# Editing a minibinder against a Gemmatimonadota repeat domain protein

The target, a bacterial repeat domain-containing protein from a Gemmatimonadota bacterium, or possibly one domain of it: MQWSGGQPRSFTYIASATPDTLTVTLARAHRISYTTTLGGKITASVPTDTFVTEGTAVTLTATDTSSLRTFVGWAGDTVTKHVSITLPMTRPYSVRAVFLEPFNTAEVVAQLLTGTSALTAAQLSDLDQLGNNNGTFDLGDFLAWVEATRAPLSAQQRALLGGVTTKKGAPR

The starting minibinder, 82 residues long: MSDEEFLILFFEIIKENGFIPKSEYLSREERDIYDNAQQELFDVLKKLKSGEYTPEEVEIKIDELSKELKKSRKEYFERVNQ

The two are predicted to dock like this:
């Protein structure tokens, strides 16, 4: 097969028998993979790296395990701030539950715009895992961080973002 | 322009021109399409900030990037819905 790197098809063998006949039914299945960063855990209806029959709902719940980090959202094949998600397994899913320490907004902005900040490589890697996970801190990671954390921006920037970012988790 | 004004302009443009995905459930390929378009737009706006591009050149570039994003999304959906 020359299509490596695509979404492989997997089948679950289901056998049934009638008095004089053996019938084999193949059902499509999809892989579910999930990981977490430091600071939390995932509780799920199936183990990670499991093939699940097509159409089965898989529920994943993120829970904080550290006072130094807070759940900020899911990344990967789904992007949302809901602590619990239900994935209709109509295709493979790979998702990450991301827990972050607080970041100084001015340092994150400086890193994005000038490439220089007080942020460590580990901190930049944590931000990248929330975003596109491509090995470098970039615009995609910054936008994911702003969306997930409602990072403090100027009043004008918050007003522009309010219609987009606050509808999912409006501040009290 | 200041860093704050630059970020505001960028956020206005991505919001108004459809550079933000509508769904929370995107494939990796679909997400990459949006991420690439957003990065290209960001780079265009950095050239406006530096003076390399005029506002008129930037408007042309925004329109081109928006059309390219729509084309890439259309091609993606045509492949996955076959």
């Amino acid at each position: 097969m020359q299509w490596s790197g695509g979404q492989p098809r997997s089948f679950t063998y289901i056998a049934s028998a009638t008095p004089d006949t053996l019938t084999v039914t193949l059902a499509r299945a999809h892989r579910i993979s999930y990981t977490t960063t430091l600071g939390g855990k995932i509780t799920a209806s199936v183990p990670t790296d499991t093939f699940v029959t097509e159409g089965t709902a898989v529920t994943l719940t993120a829970t904080d395990t550290s006072s130094l980090r807070t759940f900020v959202g899911w990344a990967g094949d789904t992007v949302t701030k809901h602590v619990s998600i239900t994935l209709p397994m109509t295709r493979p899913y790979s998702v990450r539950a991301v827990f972050l320490e607080p970041f100084n907004t001015a340092e994150v902005v400086a890193q994005l715009l000038t490439g220089t900040s007080a942020l460590t490589a580990a901190q930049l890697s944590d931000l990248d895992q929330l975003g596109n996970n491509n090995g470098t801190f970039d615009l995609g990671d910054f936008l994911a961080w702003v969306e997930a954390t409602r990072a403090p921006l100027s009043a004008q920037q918050r007003a522009l973002l309010g219609g987009v970012t606050t509808k999912k988790g409006a501040p009290r | 322009m200041s860093d704050e004004e630059f970020l505001i302009l960028f956020f206005e443009i991505i919001k108004e021109n459809g550079f933000i995905p509508k769904s929370e459930y995107l494939s990796r390929e679909e997400r990459d399409i949006y991420d690439n378009a957003q990065q290209e737009l960001f780079d265009v706006l950095k050239k406006l900030k530096s003076g390399e591009y005029t506002p008129e050149e930037v408007e042309i570039k925004i329109d081109e990037l928006s059309k390219e994003l729509k084309k890439s999304r259309k091609e993606y959906f045509e492949r996955v819905n076959q």

The site combines a largely hydrophobic helical surface of the target, including V109, L112, L113, L139, L143 and L160, with a loop around T78 and V79. The binder meets it with its first two helices and the loop between them.

All structures and outcomes here come from computation, not measurement. Each round edits the template, the best binder so far, which is replaced only by a variant predicted to improve on it.

## Round 1: Y25L

Under Y25L, predicted affinity holds steady. In the binder's loop, tyrosine rests against target T78, while leucine only grazes it. Binder R28 also comes near the like-charged target R96. The ring's contact appears dispensable, but with no gain the template stays.

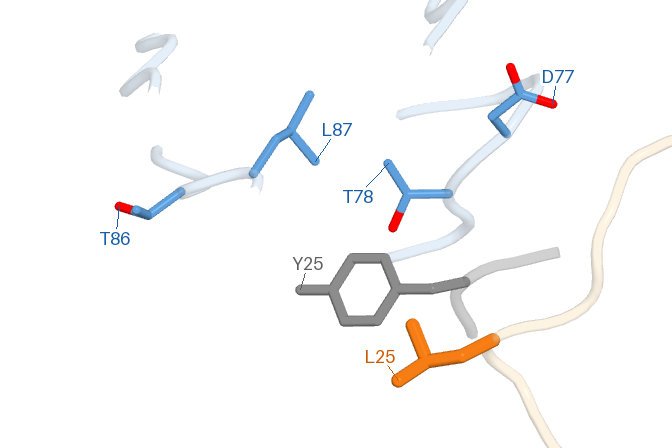
Y25L near target D77 and T78, with the old side chain gray, the new one orange and target residues blue. Here and below, any dashes link polar atoms that lie close in one sampled model; the discussion ignores those that don't recur across predictions.

## Round 2: I8T and R31L

In the I8T and R31L variant, modelled binding is stronger than in the template. On helix 1, the smaller, polar threonine keeps isoleucine's contact with target Q157 but loses L160. On helix 2, leucine gives up arginine's hydrogen bond to the target's G76 backbone and only brushes V79. Binder E24 gains contact with target T80. Neither edit can be credited alone, and both enter the template.

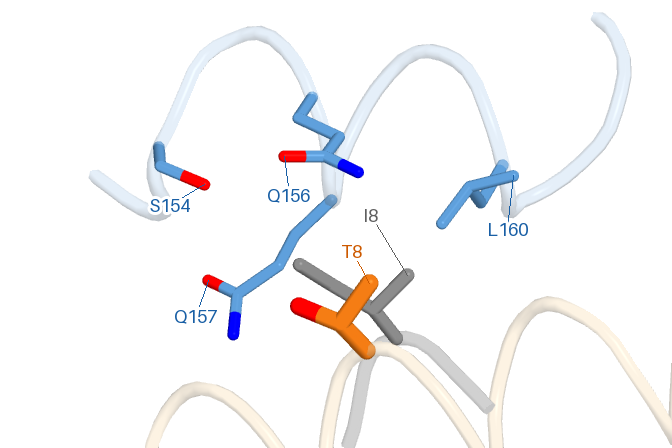
I8T with target Q156, Q157 and L160.

## Round 3: E24S

For E24S, the computed outcome is negative for binding. In the template, this loop glutamate makes backbone hydrogen bonds with target T78 and V79 and lies against T80. With serine, the binder repositions, leaving the residue faintly touching target T166 and K168. Binder D3 gains target V109, but binder F10 and F11 lose target L143 and F142, respectively. The cost may thus extend beyond the loop.

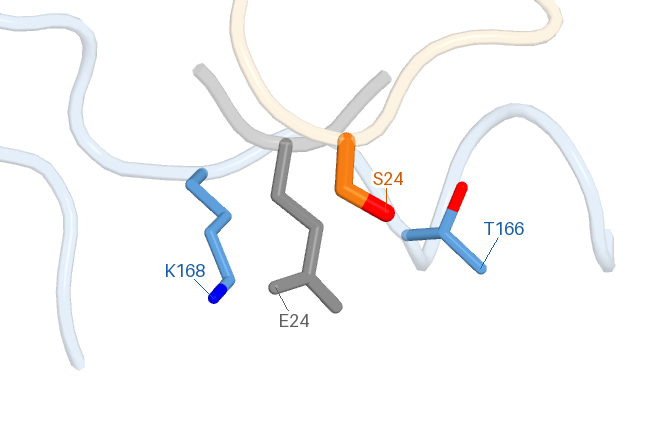
E24S near target T166 and K168, with the old binder overlaid on the new pose.

## Round 4: L7V

The binder with L7V is predicted to underperform the template by a wide margin. This helix 1 leucine nestles against target V109 and L113. Valine keeps V109 but trades L113 for F142, and binder E24 loses target T80. Both side chains are hydrophobic, so leucine's reach and shape probably matter.

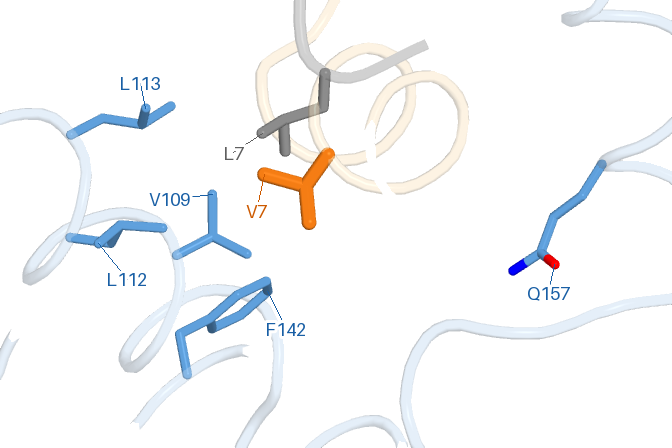
L7V among target V109, L113 and F142.

## Round 5: E24D and D35M

Adding E24D and D35M should make binding much weaker. The shorter aspartate at 24 loses the target's T78–T80 loop, and methionine on helix 2 exchanges a marginal contact with target N132 for one with G140. The binder moves, pulling its F11 off target F142 and L143. This round cannot separate the two edits' effects.

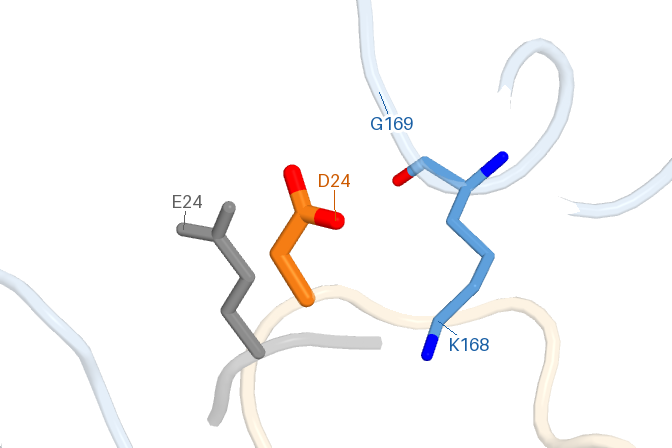
E24D near target K168 and G169, with the old binder overlaid on the new pose.

## Round 6: D35L

Under D35L, predicted affinity drops sharply. Aspartate only skims target N132, and leucine only skims L143 and T166. Yet the binder is displaced: its F10 loses target L143, and its F11 loses F142 and L143. Aspartate may help set the binder's orientation, though its sparse contacts do not show how.

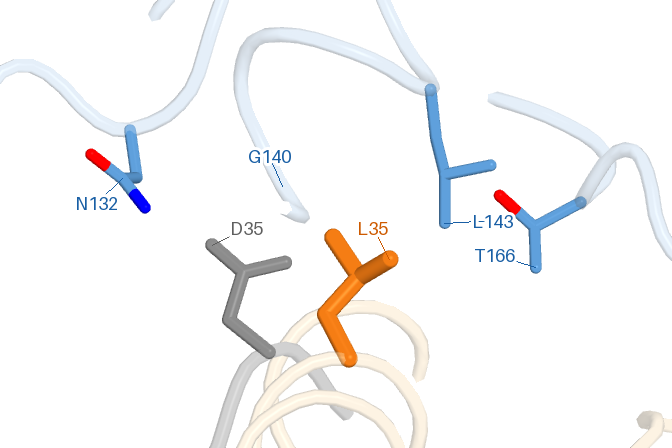
D35L with target N132, L143 and T166.

## Round 7: D3E

In the D3E variant, the modelled association is weaker than in the template. Both acidic side chains lie against target L113 from the start of helix 1. The binder sits differently with the longer glutamate, but the contacts do not explain the decline.

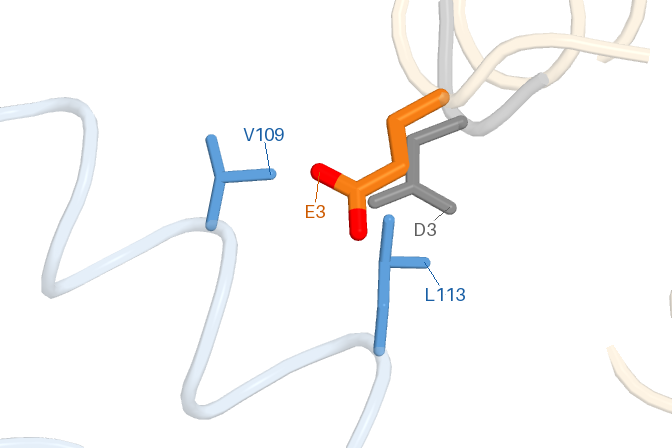
D3E beside target V109 and L113.

## Round 8: E24Y

The computed result for E24Y is unfavorable. Tyrosine loses glutamate's hold on the target's T78–T80 loop and just brushes K167. As the binder shifts, its I20 finds target V164, but its F10 and F11 both leave target L143, and F11 also leaves F142. Smaller and larger replacements alike dislodge this position, suggesting that glutamate helps maintain the template's placement.

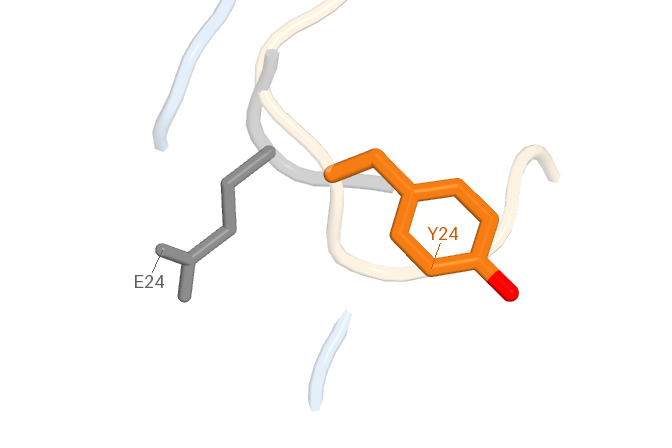
E24Y, with the old binder overlaid on the new pose and no target residue close enough to draw.

## Round 9: Q38R

The binder with Q38R is predicted to outbind the template. Like glutamine, this helix 2 arginine leans on target L143, plausibly through the hydrocarbon part of its side chain. The binder resettles, and its R28 gains a hydrogen bond to the target's G131 backbone. That may help offset the losses: binder F11 leaves target L143, and binder E24 leaves target T78 and T80. Q38R joins the template.

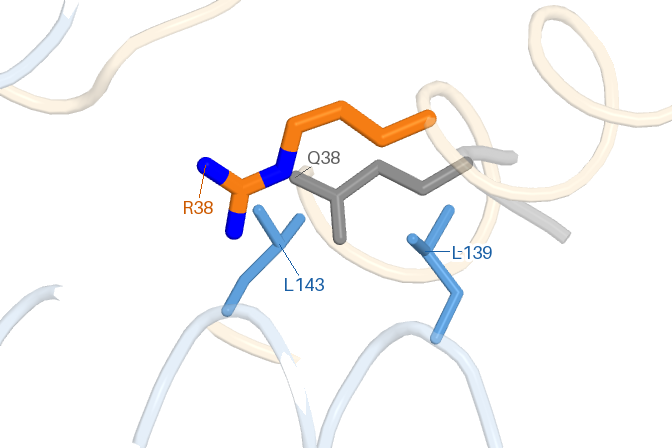
Q38R next to target L139 and L143.

## Round 10: E4L

Adding E4L should leave binding about the same. On helix 1, a backbone hydrogen bond with target Q157 gives way to hydrophobic contact with L160. The exchange seems roughly even, and E4 stays.

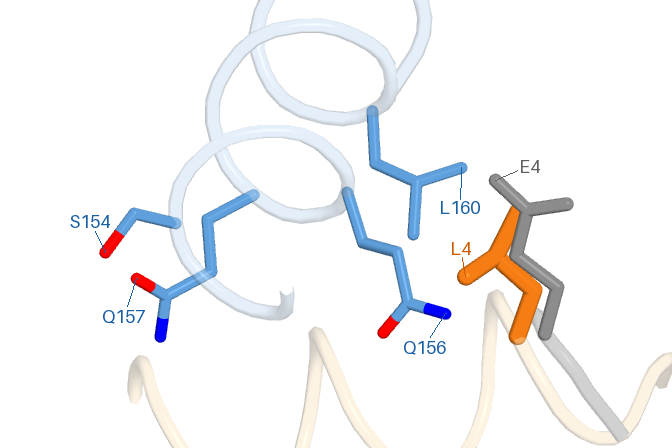
E4L near target Q157 and L160.

## Round 11: R38L

Under R38L, predicted affinity falls steeply. Leucine loses arginine's contact with target L143 and hardly reaches L139. In the altered pose, binder I20 gains target V164, but binder F10 loses target L143 and binder R28 loses target G131 and N132. Although L143 is hydrophobic, a long side chain with a polar tip, such as glutamine or especially arginine, seems to suit this position better.

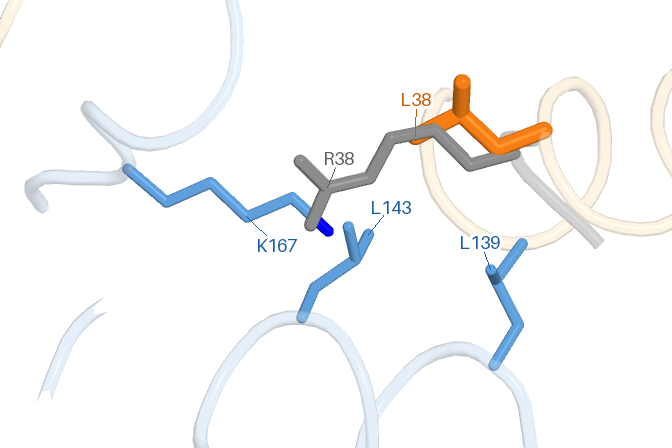
R38L with target L139, L143 and K167.

## Round 12: L7A and E12D

In the L7A and E12D variant, modelled binding is far weaker than in the template. Both edits shorten helix 1 side chains: L7 had rested on target V109, and E12 on target L160. The variant cannot be placed reliably, so its contacts are unknown. The result agrees with L7V, but E12D may contribute too.

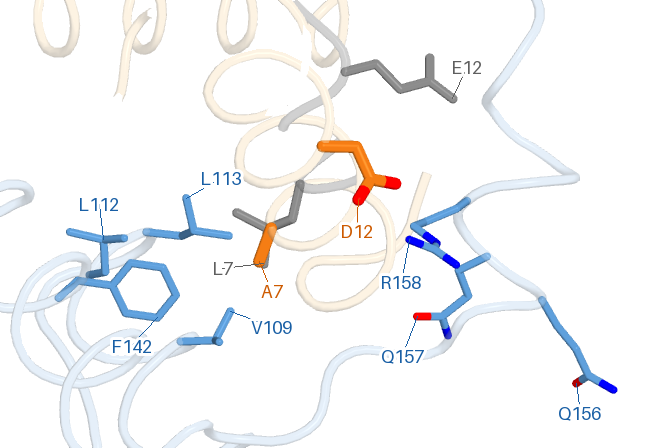
L7A and E12D with target V109, L113, F142 and Q157.

## Round 13: K46Y

For K46Y, the computed outcome is flat. Lysine on helix 2 lies at the fringe of target L112 and L113, and tyrosine makes only glancing contact with L113. Neither seems close enough to matter much, so K46 remains.

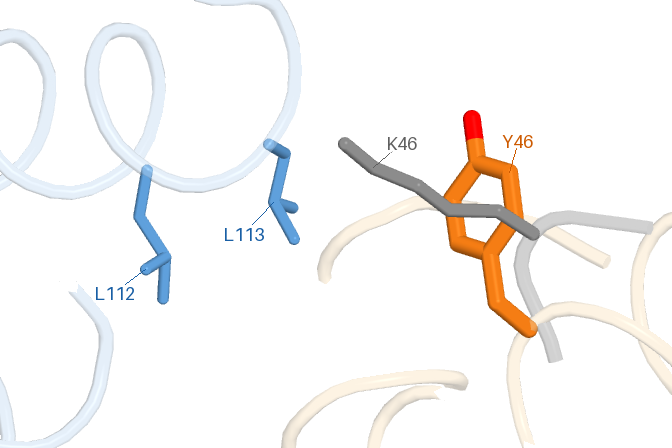
K46Y near target L112 and L113.

## Round 14: E4D

The binder with E4D is predicted to match the template. Aspartate keeps the backbone hydrogen bond with target Q157 and adds further hydrogen bonding to it, without evident benefit. Together with E4L, this suggests that position 4 is tolerant. The edit is not kept.

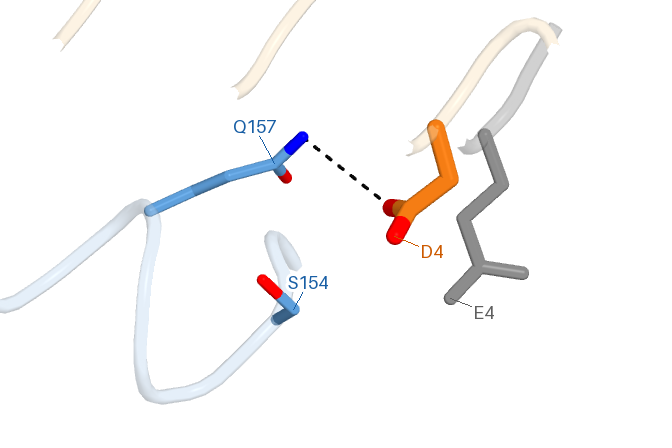
E4D beside target S154 and Q157.

## Round 15: F10W and K15L

Adding F10W and K15L should weaken binding greatly. In the template's helix 1, F10 sits against target L139 and L143, and K15 against target L160. No dependable placement emerges for the variant. Tryptophan may be too bulky, but the loss of lysine could also be responsible.

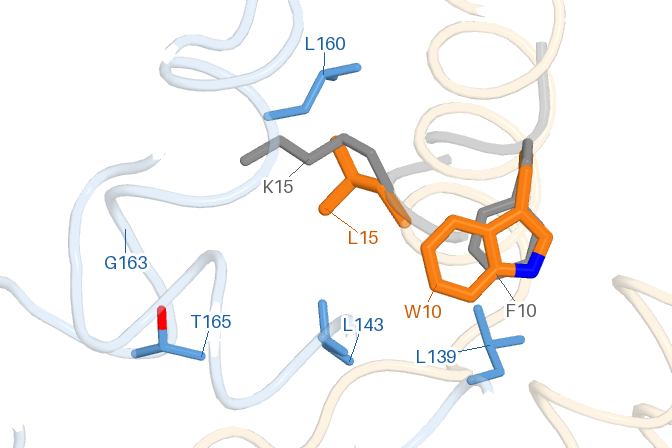
F10W and K15L with target L139, L143 and L160.

## Round 16: D35S

Under D35S, predicted affinity goes down. Aspartate now grazes target G140, whereas serine meets R172 as the binder moves. Binder D3 and I20 gain target V109 and V164, but binder R28 loses target G131 and N132, and binder R38 loses target L143. A small polar residue thus disturbs the pose, as leucine did, hinting that aspartate's charge or shape matters.

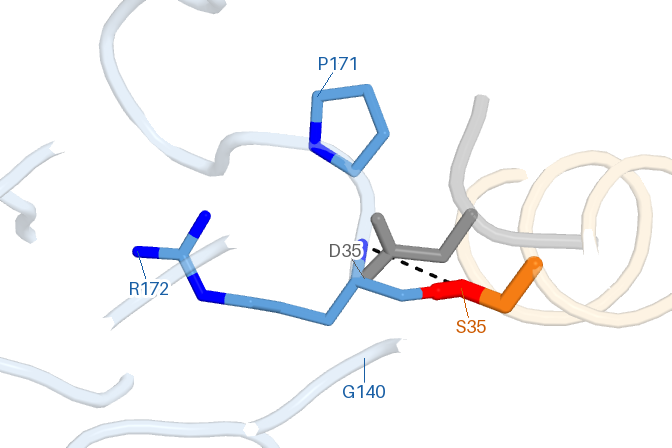
D35S with target G140, P171 and R172.

## Round 17: T8A

In the T8A variant, modelled binding is stronger than in the template. Threonine contacts target Q156 and hydrogen-bonds to Q157, while alanine only lightly touches Q157 and L160. Binder F11 also loses target L160. These losses do not explain the gain, though alanine's small size and preference for helices may help helix 1 settle. T8A is kept.

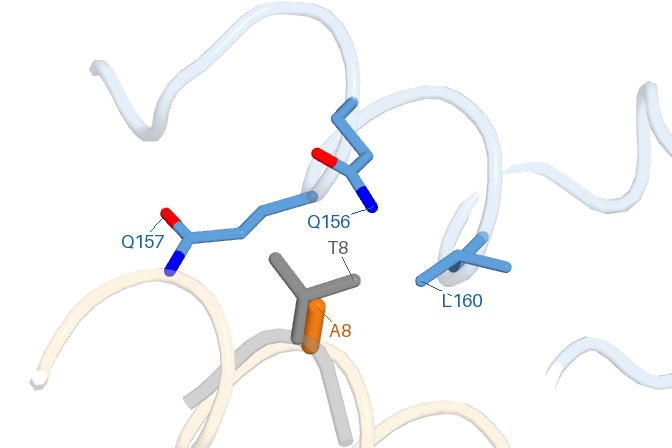
T8A near target Q156, Q157 and L160.

## What this target wants

The best design carries I8A, R31L and Q38R. It is predicted to bind far better than the start, with a confidently modelled interface.

Its sequence: MSDEEFLALFFEIIKENGFIPKSEYLSREELDIYDNARQELFDVLKKLKSGEYTPEEVEIKIDELSKELKKSRKEYFERVNQ

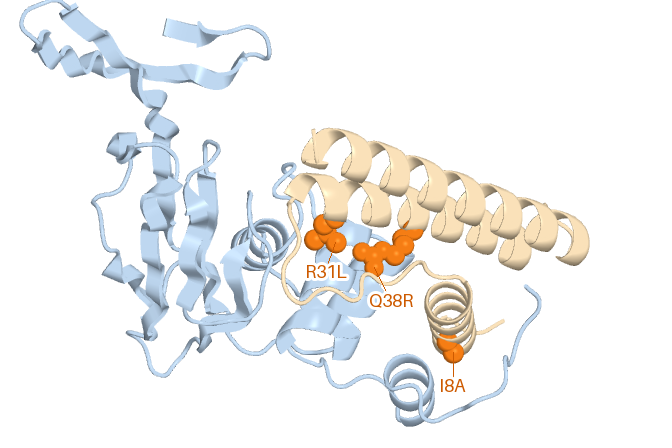
The final complex, with the target pale blue, the binder pale orange and side chains that differ from the start as orange spheres.

The predictions favor a hydrophobic face on helix 1. Binder F6 and L7 cover target L113, with L7 also reaching V109. Binder F10 meets target L139 and L143, and binder F11 meets target F142, L143, L153 and L161. Position 7 appears to need leucine's reach, while neighboring position 8 does best with a small alanine.

On helix 2, binder F42 covers target L112, L113 and L139. The long R38 is favored against target L143, and binder R28 hydrogen-bonds to the target's G131 backbone. L31 touches target V79, though its separate benefit is untested. In the binder's loop, E24 hydrogen-bonds with target T80 and H82, and L26 pairs backbones with target V79.

The predictions argue for keeping the acidic D3, E24 and D35, and against shortening L7 or placing leucine at 38. The substitutions tried at 4, 25 and 46 make little difference. Above all, be wary of edits that move the binder off target L143, a recurring feature of variants predicted to bind less well.